# Editing an antibody Fv against a muconolactone isomerase domain-containing protein

The binder covers a helical face of the target, a bacterial muconolactone isomerase domain-containing protein, together with the loop that follows and parts of the neighbouring strands. It is an antibody Fv, with residues numbered sequentially along each chain. All structures and binding outcomes here are computed predictions, with no experiment behind them.

Target sequence: MHFMVINRTRPDLTAAQYQELGKLAEAFYTAPPAGIRLHSDWAAADGSGTYAILEAESLDLLEQVQTPFRPFVAMENIQVRPLSGWRK

Starting design: VH: QVQLVQSGAEVKKPGSSVKVSCKASGYTSTNLIISWVRQAPGQGLEYLGIIDTAEDKINYNEKFKGRVTITADKSTSTAYMELSSLRSEDTAVYYCARGFHHLFFLPTLLAVWGQGTMVTVSS VL: DVVMTQSPLSLPVTLGQPASISCRSSQSLLDSNGNTNLYWFQQRPGQSPRRLIYKVSNQSSGVPDRFSGSGSGTDFTLKISRVEAEDVGVYYCMQGLELSLTFGQGTKLEIK

This is the structural model for those sequences.
């Protein structure tokens, strides 16, 4: 299953909260969870949020992976599919 | 797991060039922060340069002025370091090391290291 | 150019005892985003370097809890609470300010 994930860091995080978020992010990028495949990640040019395209074996798995981040980051999951099947 | 795999050992003559490759395995992400570091036998670590393909930035150690060229191919997740006008003192193990842009943090550096590439410069 | 100076350069330690390695920079490593760009690496004999600590005090993934980093401004410390045989090797501090990397000279840790 493919998802677009929209991330917005919660306002007014403390320095300790940013440090904890950084540890979670570092772990995700250096040792990605089984069943999750990151295709691409993007920052909004105005700094309002970030976007990721990823595969997950299920929505439940994706939500489990996201749970440690939710105290620091508001996350929306939009199921997507590759744009294909042009009409000729 | 994210890994970096470097090209094999090379024996070169003085005055020639060497090009070392560093392929990132794992995700298909195209954003690379790759540093190049060398270590002469019995010596410490010496920085050569860095490429950040997300920010389109390259920085070189001025010590190597004009002898080092660092490039990357995002489609293959591979970085390259070329050292020209080789001298005997360029004999070293050459490492690549990868940093990451994090969605919520500023980039961190040298999180994952390649296995090293021995370059021997001798007559 | 930022100069990184480590102390001591040679560190014999009794197994099970604490160890402390000092690193001093010639200028502040604090960037405009509030990050202090100080890193620690371990190189075991015959192996590639491994990152232990990033941004002063953050443990890299898979690094044992006995490794900790601290410091601010220009003065930084790597501590090992209880040295194990596998900790033998050379430890480097590094600054990454403005993508212009500089390593310390290294500290060789040995079991005496």
């Amino acid at each position: 299953m493919h998802f677009m994930v929209i991330n917005r860091t919660r306002p007014d995080l403390t320095a300790a909260q940013y440090q904890e978020l950084g540890k979670l992010a570092e772990a995700f990028y250096t040792a990605p969870p089984a069943g999750i495949r990151l295709h691409s990640d993007w920052a909004a040019a105005d700094g309002s949020g970030t976007y990721a395209i990823l595969e997950a074996e299920s929505l439940d798995l994706l939500e489990q992976v996201q749970t440690p981040f939710r105290p620091f980051v508001a996350m929306e999951n939009i199921q997507v599919r590759p744009l294909s099947g042009w009409r000729k | 797991q994210v890994q970096l795999v470097q090209s094999g050992a090379e024996v070169k003559k003085p005055g020639s060039s060497v090009k070392v490759s560093c392929k990132a395995s794992g995700y298909t992400s195209t954003n690379l922060i790759i540093s190049w570091v060398r270590q002469a036998p019995g010596q410490g670590l010496e920085y050569l340069g860095i490429i950040d393909t997300a920010e389109d930035k390259i920085n070189y150690n001025e010590k190597f002025k004009g002898r080092v060229t660092i490039t990357a191919d995002k489609s293959t997740s591979t970085a390259y370091m070329e050292l020209s006008s080789l001298r005997s003192e360029d004999t070293a193990v050459y490492y690549c090391a990868r940093g990451f842009h994090h969605l919520f943090f500023l980039p961190t550096l040298l999180a994952v290291w390649g296995q090293g590439t021995m370059v021997t410069v001798s007559s | 150019d930022v100069v990184m100076t480590q102390s001591p350069l040679s560190l014999p330690v009794t197994l099970g005892q604490p160890a402390s390695i000092s690193c001093r920079s010639s200028q502040s490593l604090l960037d405009s985003n509030g990050n202090t760009n100080l890193y620690w690496f371990q190189q075991r004999p015959g192996q590639s370097p491994r990152r232990l600590i990033y941004k002063v005090s953050n443990q890299s993934s898979g690094v044992p809890d006995r490794f900790s980093g601290s410091g601010s401004g220009t003065d930084f410390t790597l501590k090992i609470s209880r040295v194990e045989a596998e900790d033998v090797g050379v430890y480097y501090c590094m600054q990454g300010l403005e993508l212009s990397l500089t390593f310390g000279q290294g500290t060789k840790l040995e079991i005496k």

At the start, CDR-H3 supplies most of the interface, while target Glu26 takes hydrogen bonds from heavy-chain His102 and Thr108 and a salt bridge from light-chain Arg51. Each step edits the parent, the best design so far, and is judged against it.

## Step 1. Heavy-chain F100M

With the parent as the baseline, heavy-chain F100M lowers predicted affinity. Phe100, in CDR-H3, rests against target Tyr29 and Thr30, whereas the methionine variant cannot be placed reliably. A flat, rigid ring probably fits this patch better than a flexible side chain.

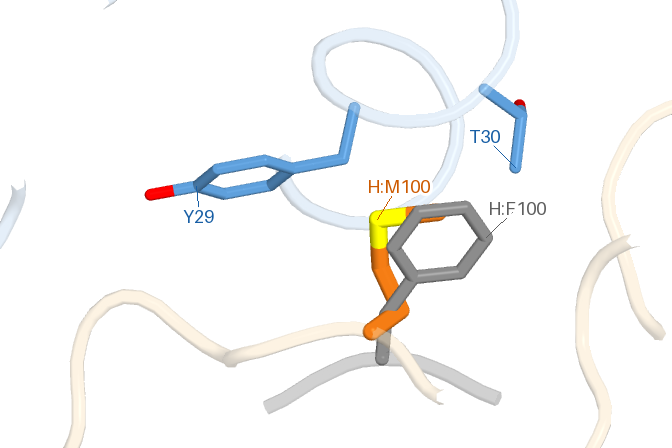
Heavy-chain F100M beside target Tyr29 and Thr30, with the old side chain gray, the new one orange and target residues blue. Here and below, any dashes link polar atoms that lie close in one sampled model; the discussion ignores those that don't recur across predictions.

## Step 2. Heavy-chain F100M/H101Y/H102I/L103F

The predicted verdict on heavy-chain F100M/H101Y/H102I/L103F is greatly reduced binding. In the parent, His101 grazes target Tyr29, and Leu103 lies against target Tyr29, Asp41 and Thr50. The set repeats the unfavorable F100M and removes the His102 hydrogen bond, but no dependable structure emerges to apportion the loss.

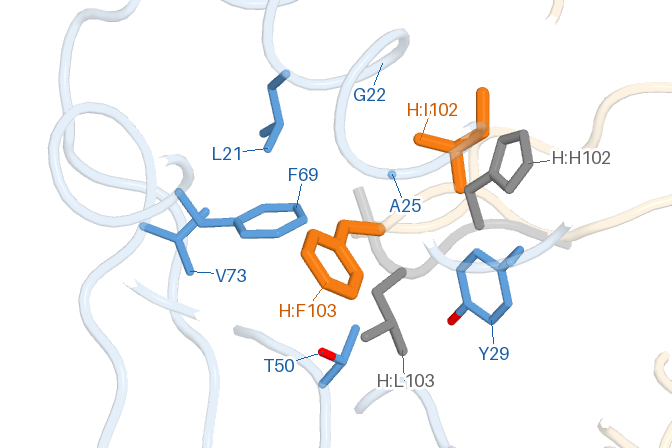
Heavy-chain H102I/L103F with target Ala25, Tyr29, Thr50 and Phe69.

## Step 3. Heavy-chain N31V/F100L/H102V

After heavy-chain N31V/F100L/H102V, modelled binding deteriorates sharply. Asn31, in CDR-H1, only brushes target Asp41, while Phe100 and His102 together cover target Ala25, Glu26, Tyr29 and Thr30. Smaller aliphatic side chains may cover that helix less well, although the variant's placement is uncertain.

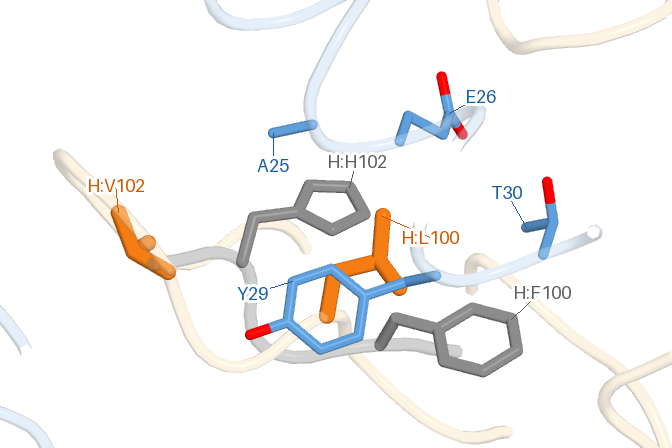
Heavy-chain F100L/H102V with target Ala25, Glu26, Tyr29 and Thr30.

## Step 4. Heavy-chain H102A/F104L/F105H/A111K

Computed against the parent, heavy-chain H102A/F104L/F105H/A111K is negative for binding. Ala102 hardly reaches target Ala25, and His105 makes no lasting contact. Leu104 meets target Thr9, giving up the largely hydrophobic patch of target Asn7, Leu21, Phe69 and Val73. Lys111 gains packing against target Glu26 and Thr30, apparently too little to compensate.

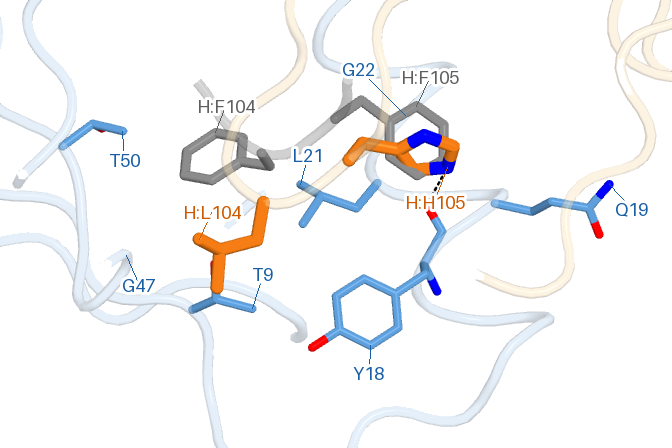
Heavy-chain F104L/F105H with target Thr9, Tyr18, Leu21 and Gly22.

## Step 5. Heavy-chain H102K/L103V/F105V

Per the model, heavy-chain H102K/L103V/F105V probably impairs recognition of the target. Lysine could in principle pair with target Glu26, but no reliable structure supports this. The valines shorten side chains that lie against target Gly22, Tyr29, Asp41 and Thr50, which may cost packing.

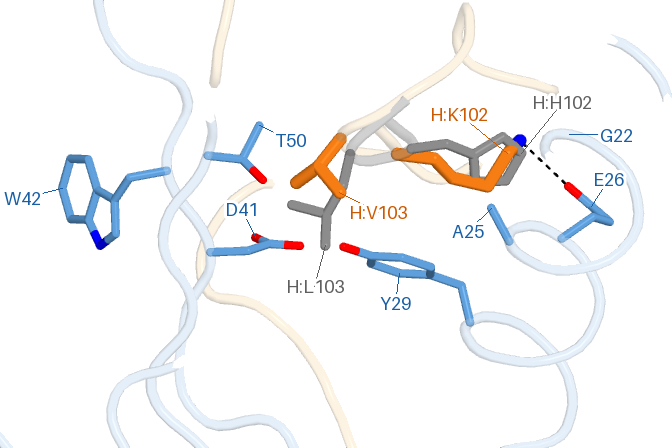
Heavy-chain H102K/L103V with target Glu26, Tyr29, Asp41 and Thr50.

## Step 6. Heavy-chain T28E/F105Y/T108Y

Relative to the parent, heavy-chain T28E/F105Y/T108Y lowers expected affinity. Thr28 originally leans on target Arg37, Phe105 covers target Gly22, and Thr108 hydrogen-bonds to target Glu26. Tyrosine may be too bulky to replace that last threonine, but the new contacts are too uncertain to tell.

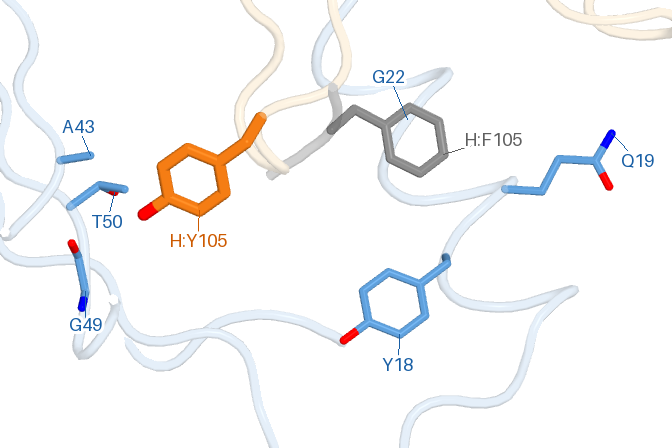
Heavy-chain F105Y, laid onto the parent's pose, with target Tyr18, Gln19 and Gly22.

## Step 7. Heavy-chain F100V/L103M and light-chain S57R/N58F

The computed verdict on heavy-chain F100V/L103M with light-chain S57R/N58F is reduced binding. In the parent's CDR-L2, Ser57 skims target Gln19 and Asn58 hydrogen-bonds to it, which a phenylalanine side chain cannot do. The heavy-chain Phe100 ring also goes. With no trustworthy placement, either loss remains a possible cause.

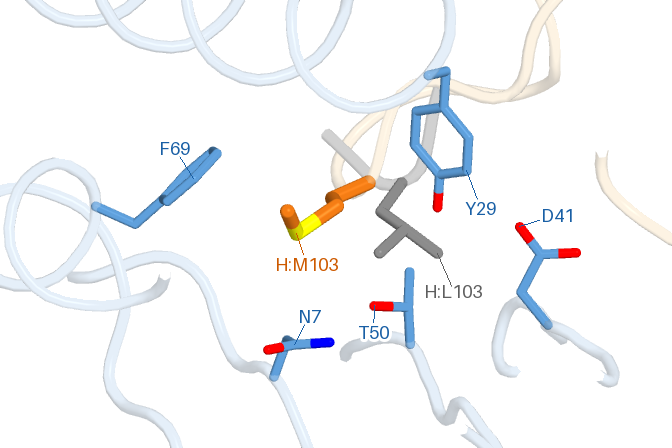
Heavy-chain L103M with target Asn7, Tyr29, Asp41, Thr50 and Phe69.

## Step 8. Heavy-chain T28I/F105W and light-chain Y54W

After heavy-chain T28I/F105W with light-chain Y54W, predicted binding remains comparable. Light-chain Trp54, a framework residue, keeps the contact with target Glu26 and extends to target Gly22 and Lys23. However, heavy-chain Ile28 leaves target Arg37, and heavy-chain Trp105 finds no stable partner. Gains and losses seem to cancel, and the parent stays.

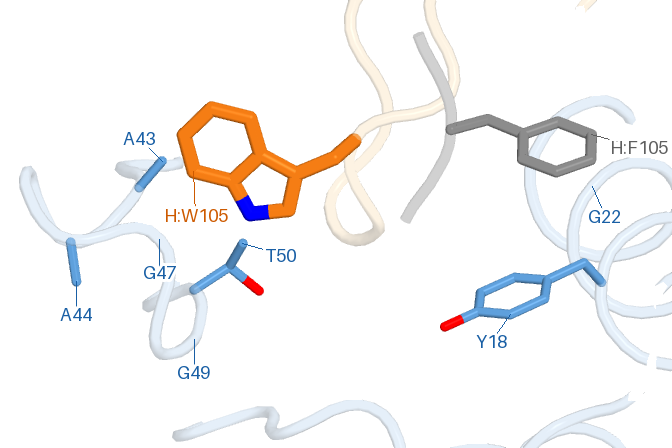
Heavy-chain F105W with target Tyr18, Gly22, Ala43 and Thr50.

## Step 9. Heavy-chain Y27R/N31K/L103I/T108Q

Computed against the parent, heavy-chain Y27R/N31K/L103I/T108Q is strongly negative for binding. Tyr27, in CDR-H1, lies across target Pro32, Arg37 and Leu38, so an arginine there might meet like-charge repulsion. The set also alters side chains facing target Tyr29 and Glu26, and no credible structure separates these effects.

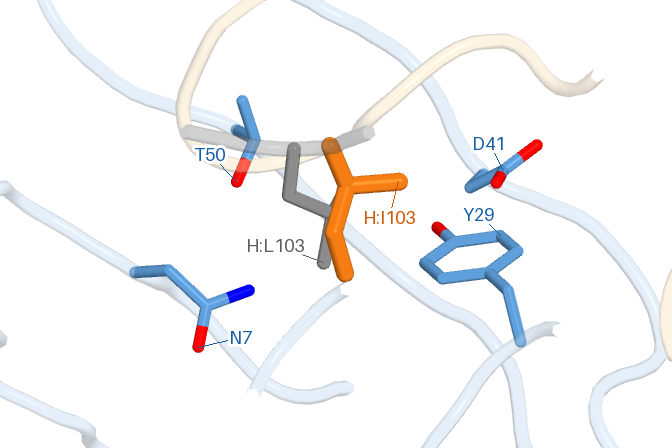
Heavy-chain L103I with target Asn7, Tyr29, Asp41 and Thr50.

## Step 10. Heavy-chain Y27F/F100T/L103H

Per the model, heavy-chain Y27F/F100T/L103H probably impairs recognition severely. Position 27 keeps its ring, but Phe100 and Leu103, both against target Tyr29, give way to more polar residues. Lost hydrophobic packing is a plausible cause, though the variant has no well-defined binding mode.

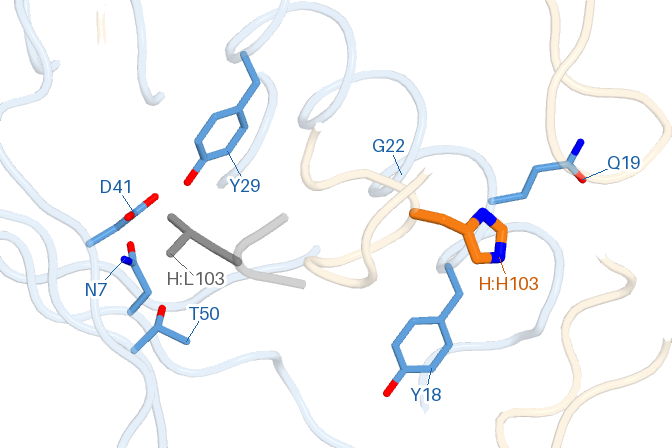
Heavy-chain L103H, laid onto the parent's pose, with target Tyr29, Asp41 and Thr50.

## Step 11. Heavy-chain L103D/F104V

Measured by the model against the parent, heavy-chain L103D/F104V lowers predicted affinity. Aspartate puts a charge where leucine meets target Tyr29 and Asp41, and valine shrinks the side chain reaching target Phe69 and Val73. Burying one acid near another is probably costly, but the new geometry is unresolved.

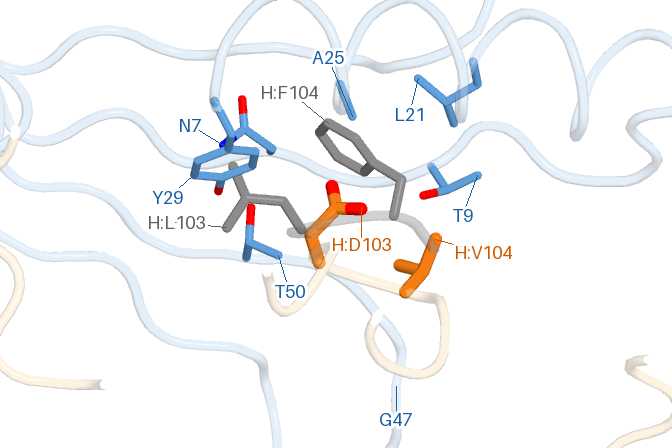
Heavy-chain L103D/F104V with target Asn7, Leu21, Tyr29 and Thr50.

## Step 12. Heavy-chain H102L

The predicted verdict on heavy-chain H102L is improved binding. Leucine keeps histidine's packing against target Ala25, Glu26 and Tyr29, although heavy-chain positions 102 and 108 both lose their hydrogen bonds to that glutamate. Heavy-chain Phe104 trades target Leu21 for target Arg8, Thr9 and Thr50. Nonpolar fit appears to matter more at position 102 than the hydrogen bond, and the edit is carried forward.

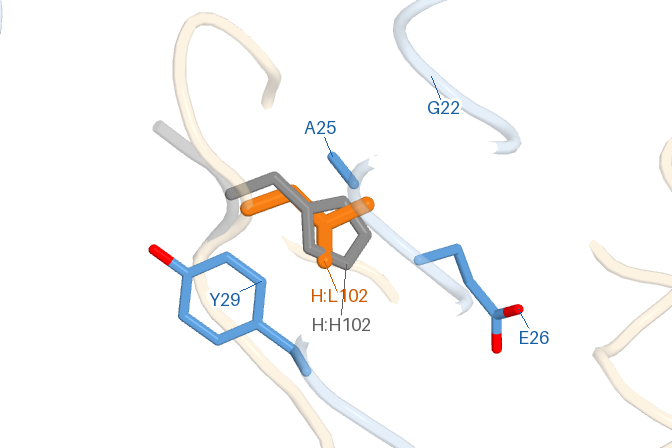
Heavy-chain H102L with target Gly22, Ala25, Glu26 and Tyr29.

## Step 13. Heavy-chain Y27A/L103F/T108S/A111V

After heavy-chain Y27A/L103F/T108S/A111V, modelled binding improves. Where the parent's Leu103 touches only target Thr50, Phe103 reaches target Ala25, Tyr29 and Phe69, surroundings that suit an aromatic ring. Ser108 restores a hydrogen bond to target Glu26, and Val111 fills space against target Glu26 and Thr30. Ala27 forms a backbone hydrogen bond with target Leu38, and unedited heavy-chain Val2 and Ser29 gain hydrogen bonds to target Thr30 and Asp41, respectively.

The whole set is kept, with no edit individually credited. L103F also belongs to the losing set of step 2, a reminder that a combined result does not judge each member.

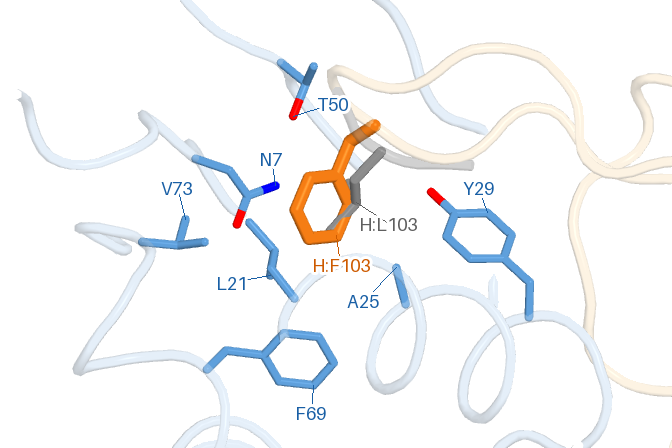
Heavy-chain L103F with target Ala25, Tyr29, Thr50 and Phe69.

## Step 14. Heavy-chain F105G/L106Y/P107I

Computed against the parent, heavy-chain F105G/L106Y/P107I is positive for binding. Gly105 gives up packing against target Tyr18, Leu21 and Gly22, while Tyr106 takes up target Tyr18 from a previously idle position. Position 107 has no persistent contact before or after. The backbone of heavy-chain Phe103 gains hydrogen bonds to target Tyr29 and Thr50, although CDR-H1 loses bonds to target Tyr29 and Leu38. Adding glycine and removing proline may let CDR-H3 settle better. This variant becomes the parent.

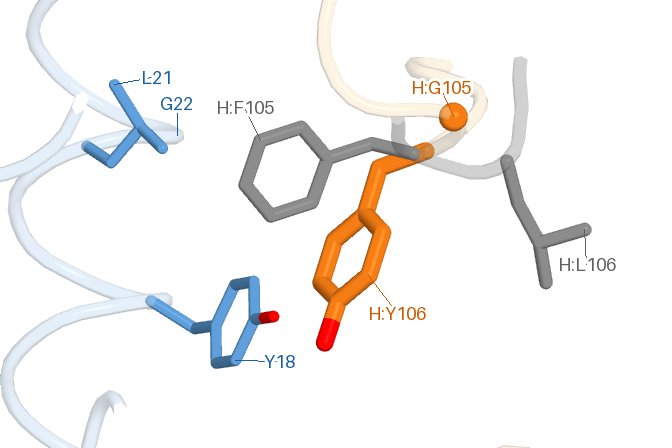
Heavy-chain F105G/L106Y with target Tyr18, Leu21 and Gly22.

## Step 15. Heavy-chain A27I

Per the model, heavy-chain A27I probably leaves recognition of the target intact. Isoleucine exchanges alanine's contact with target Arg37 for target Tyr29, Pro32 and Leu38. The extra nonpolar bulk brings no evident benefit, and Ala27 stays.

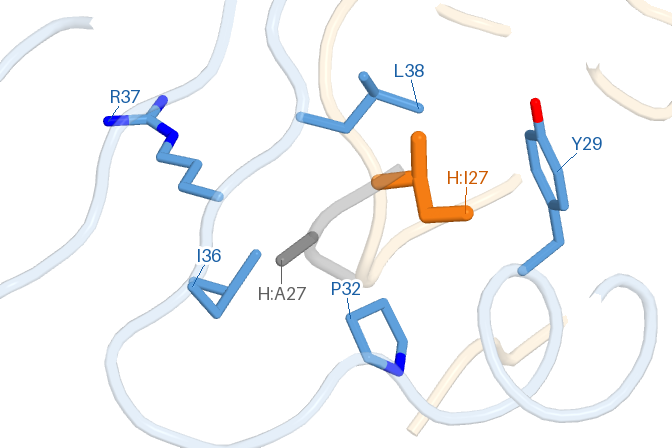
Heavy-chain A27I with target Tyr29, Pro32, Arg37 and Leu38.

## Step 16. Heavy-chain F100S/F103L

With the parent as the baseline, heavy-chain F100S/F103L greatly lowers predicted affinity. Ser100 loses target Thr30 and only grazes target Tyr29. The parent's Phe103 nestles among target Asn7, Leu21, Ala25, Tyr29, Phe69, Val73 and Met75, whereas Leu103 meets just target Phe28 and Tyr29. The binder also shifts on the target, suggesting that one or both rings anchor it.

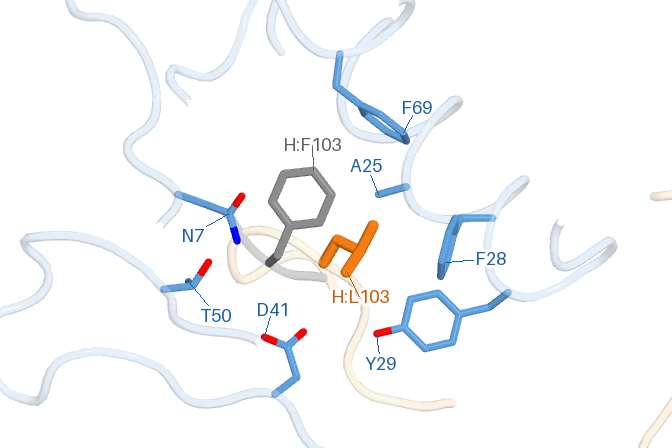
Heavy-chain F103L with target Asn7, Ala25, Phe28, Tyr29 and Phe69.

## Step 17. Heavy-chain F104P and light-chain Y54Q

The computed verdict on heavy-chain F104P with light-chain Y54Q is improved binding. Heavy-chain Phe104 by now lies along target Tyr18, Leu21, Gly22 and Ala25. Proline instead touches target Thr50, and heavy-chain Phe103 takes over the vacated patch, leaving target Asn7 and Tyr29. Light-chain Gln54 replaces tyrosine's glancing contacts with a hydrogen bond to target Glu26. The reshaped loop, the new bond or both may be responsible, and both edits are retained.

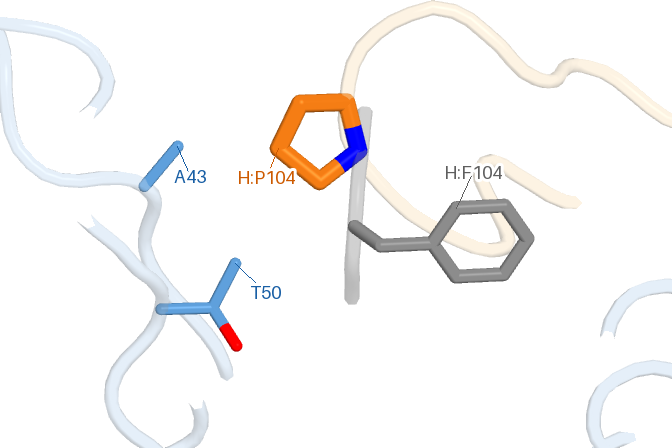
Heavy-chain F104P, with the old binder laid onto the new pose, beside target Ala43 and Thr50.

## Step 18. Heavy-chain L102P/F103D

After heavy-chain L102P/F103D, predicted binding deteriorates sharply. Pro102 keeps target Ala25 and Tyr29 but loses target Gly22 and Glu26. Asp103 hydrogen-bonds to target Tyr18, which probably cannot repay the loss of phenylalanine's packing along the helix. The parent stays.

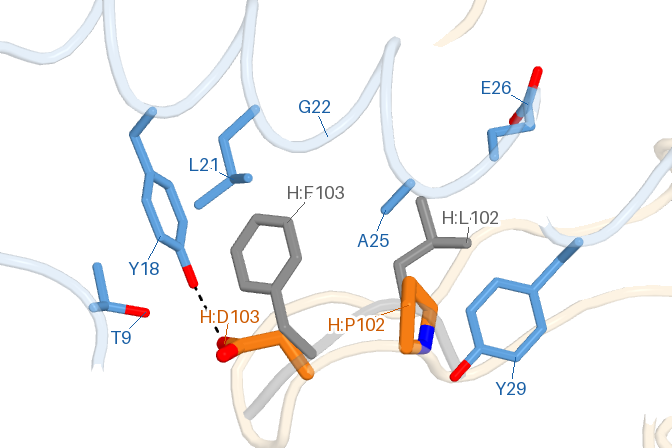
Heavy-chain L102P/F103D with target Tyr18, Leu21, Gly22, Ala25, Glu26 and Tyr29.

## What the target wants from a binder

The best design comes from step 17 and is predicted to bind far better than the start. It carries heavy-chain Y27A/H102L/L103F/F104P/F105G/L106Y/P107I/T108S/A111V and light-chain Y54Q.

Final design: VH: QVQLVQSGAEVKKPGSSVKVSCKASGATSTNLIISWVRQAPGQGLEYLGIIDTAEDKINYNEKFKGRVTITADKSTSTAYMELSSLRSEDTAVYYCARGFHLFPGYISLLVVWGQGTMVTVSS VL: DVVMTQSPLSLPVTLGQPASISCRSSQSLLDSNGNTNLYWFQQRPGQSPRRLIQKVSNQSSGVPDRFSGSGSGTDFTLKISRVEAEDVGVYYCMQGLELSLTFGQGTKLEIK

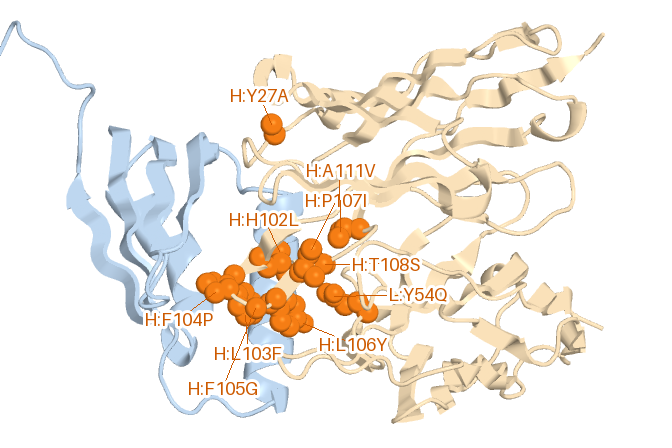
The final complex, with the target pale blue, the binder pale orange and side chains that differ from the start as orange spheres.

The predictions favor hydrophobic CDR-H3 side chains laid along the target helix: heavy-chain Phe100 against target Tyr29 and Thr30, heavy-chain Leu102 around target Ala25, and heavy-chain Phe103 beside target Tyr18 and Leu21. Single edits support the first two, while the case for Phe103 rests on combined edits.

Around this core, the favored design meets target Glu26 with a positive charge, light-chain Arg51, and with hydrogen-bond donors, light-chain Gln54 and heavy-chain Ser108. Light-chain Asn58 and heavy-chain Tyr106 hydrogen-bond to target Gln19, and heavy-chain Val2 and Val111 cover target Thr30. Large rings appear dispensable at heavy-chain positions 27, 104 and 105, given suitable accompanying edits.

The predictions disfavor every tested variant that replaces heavy-chain Phe100 or puts a polar or charged residue at heavy-chain position 103. They also caution against giving up packing along the helix merely to gain a hydrogen bond.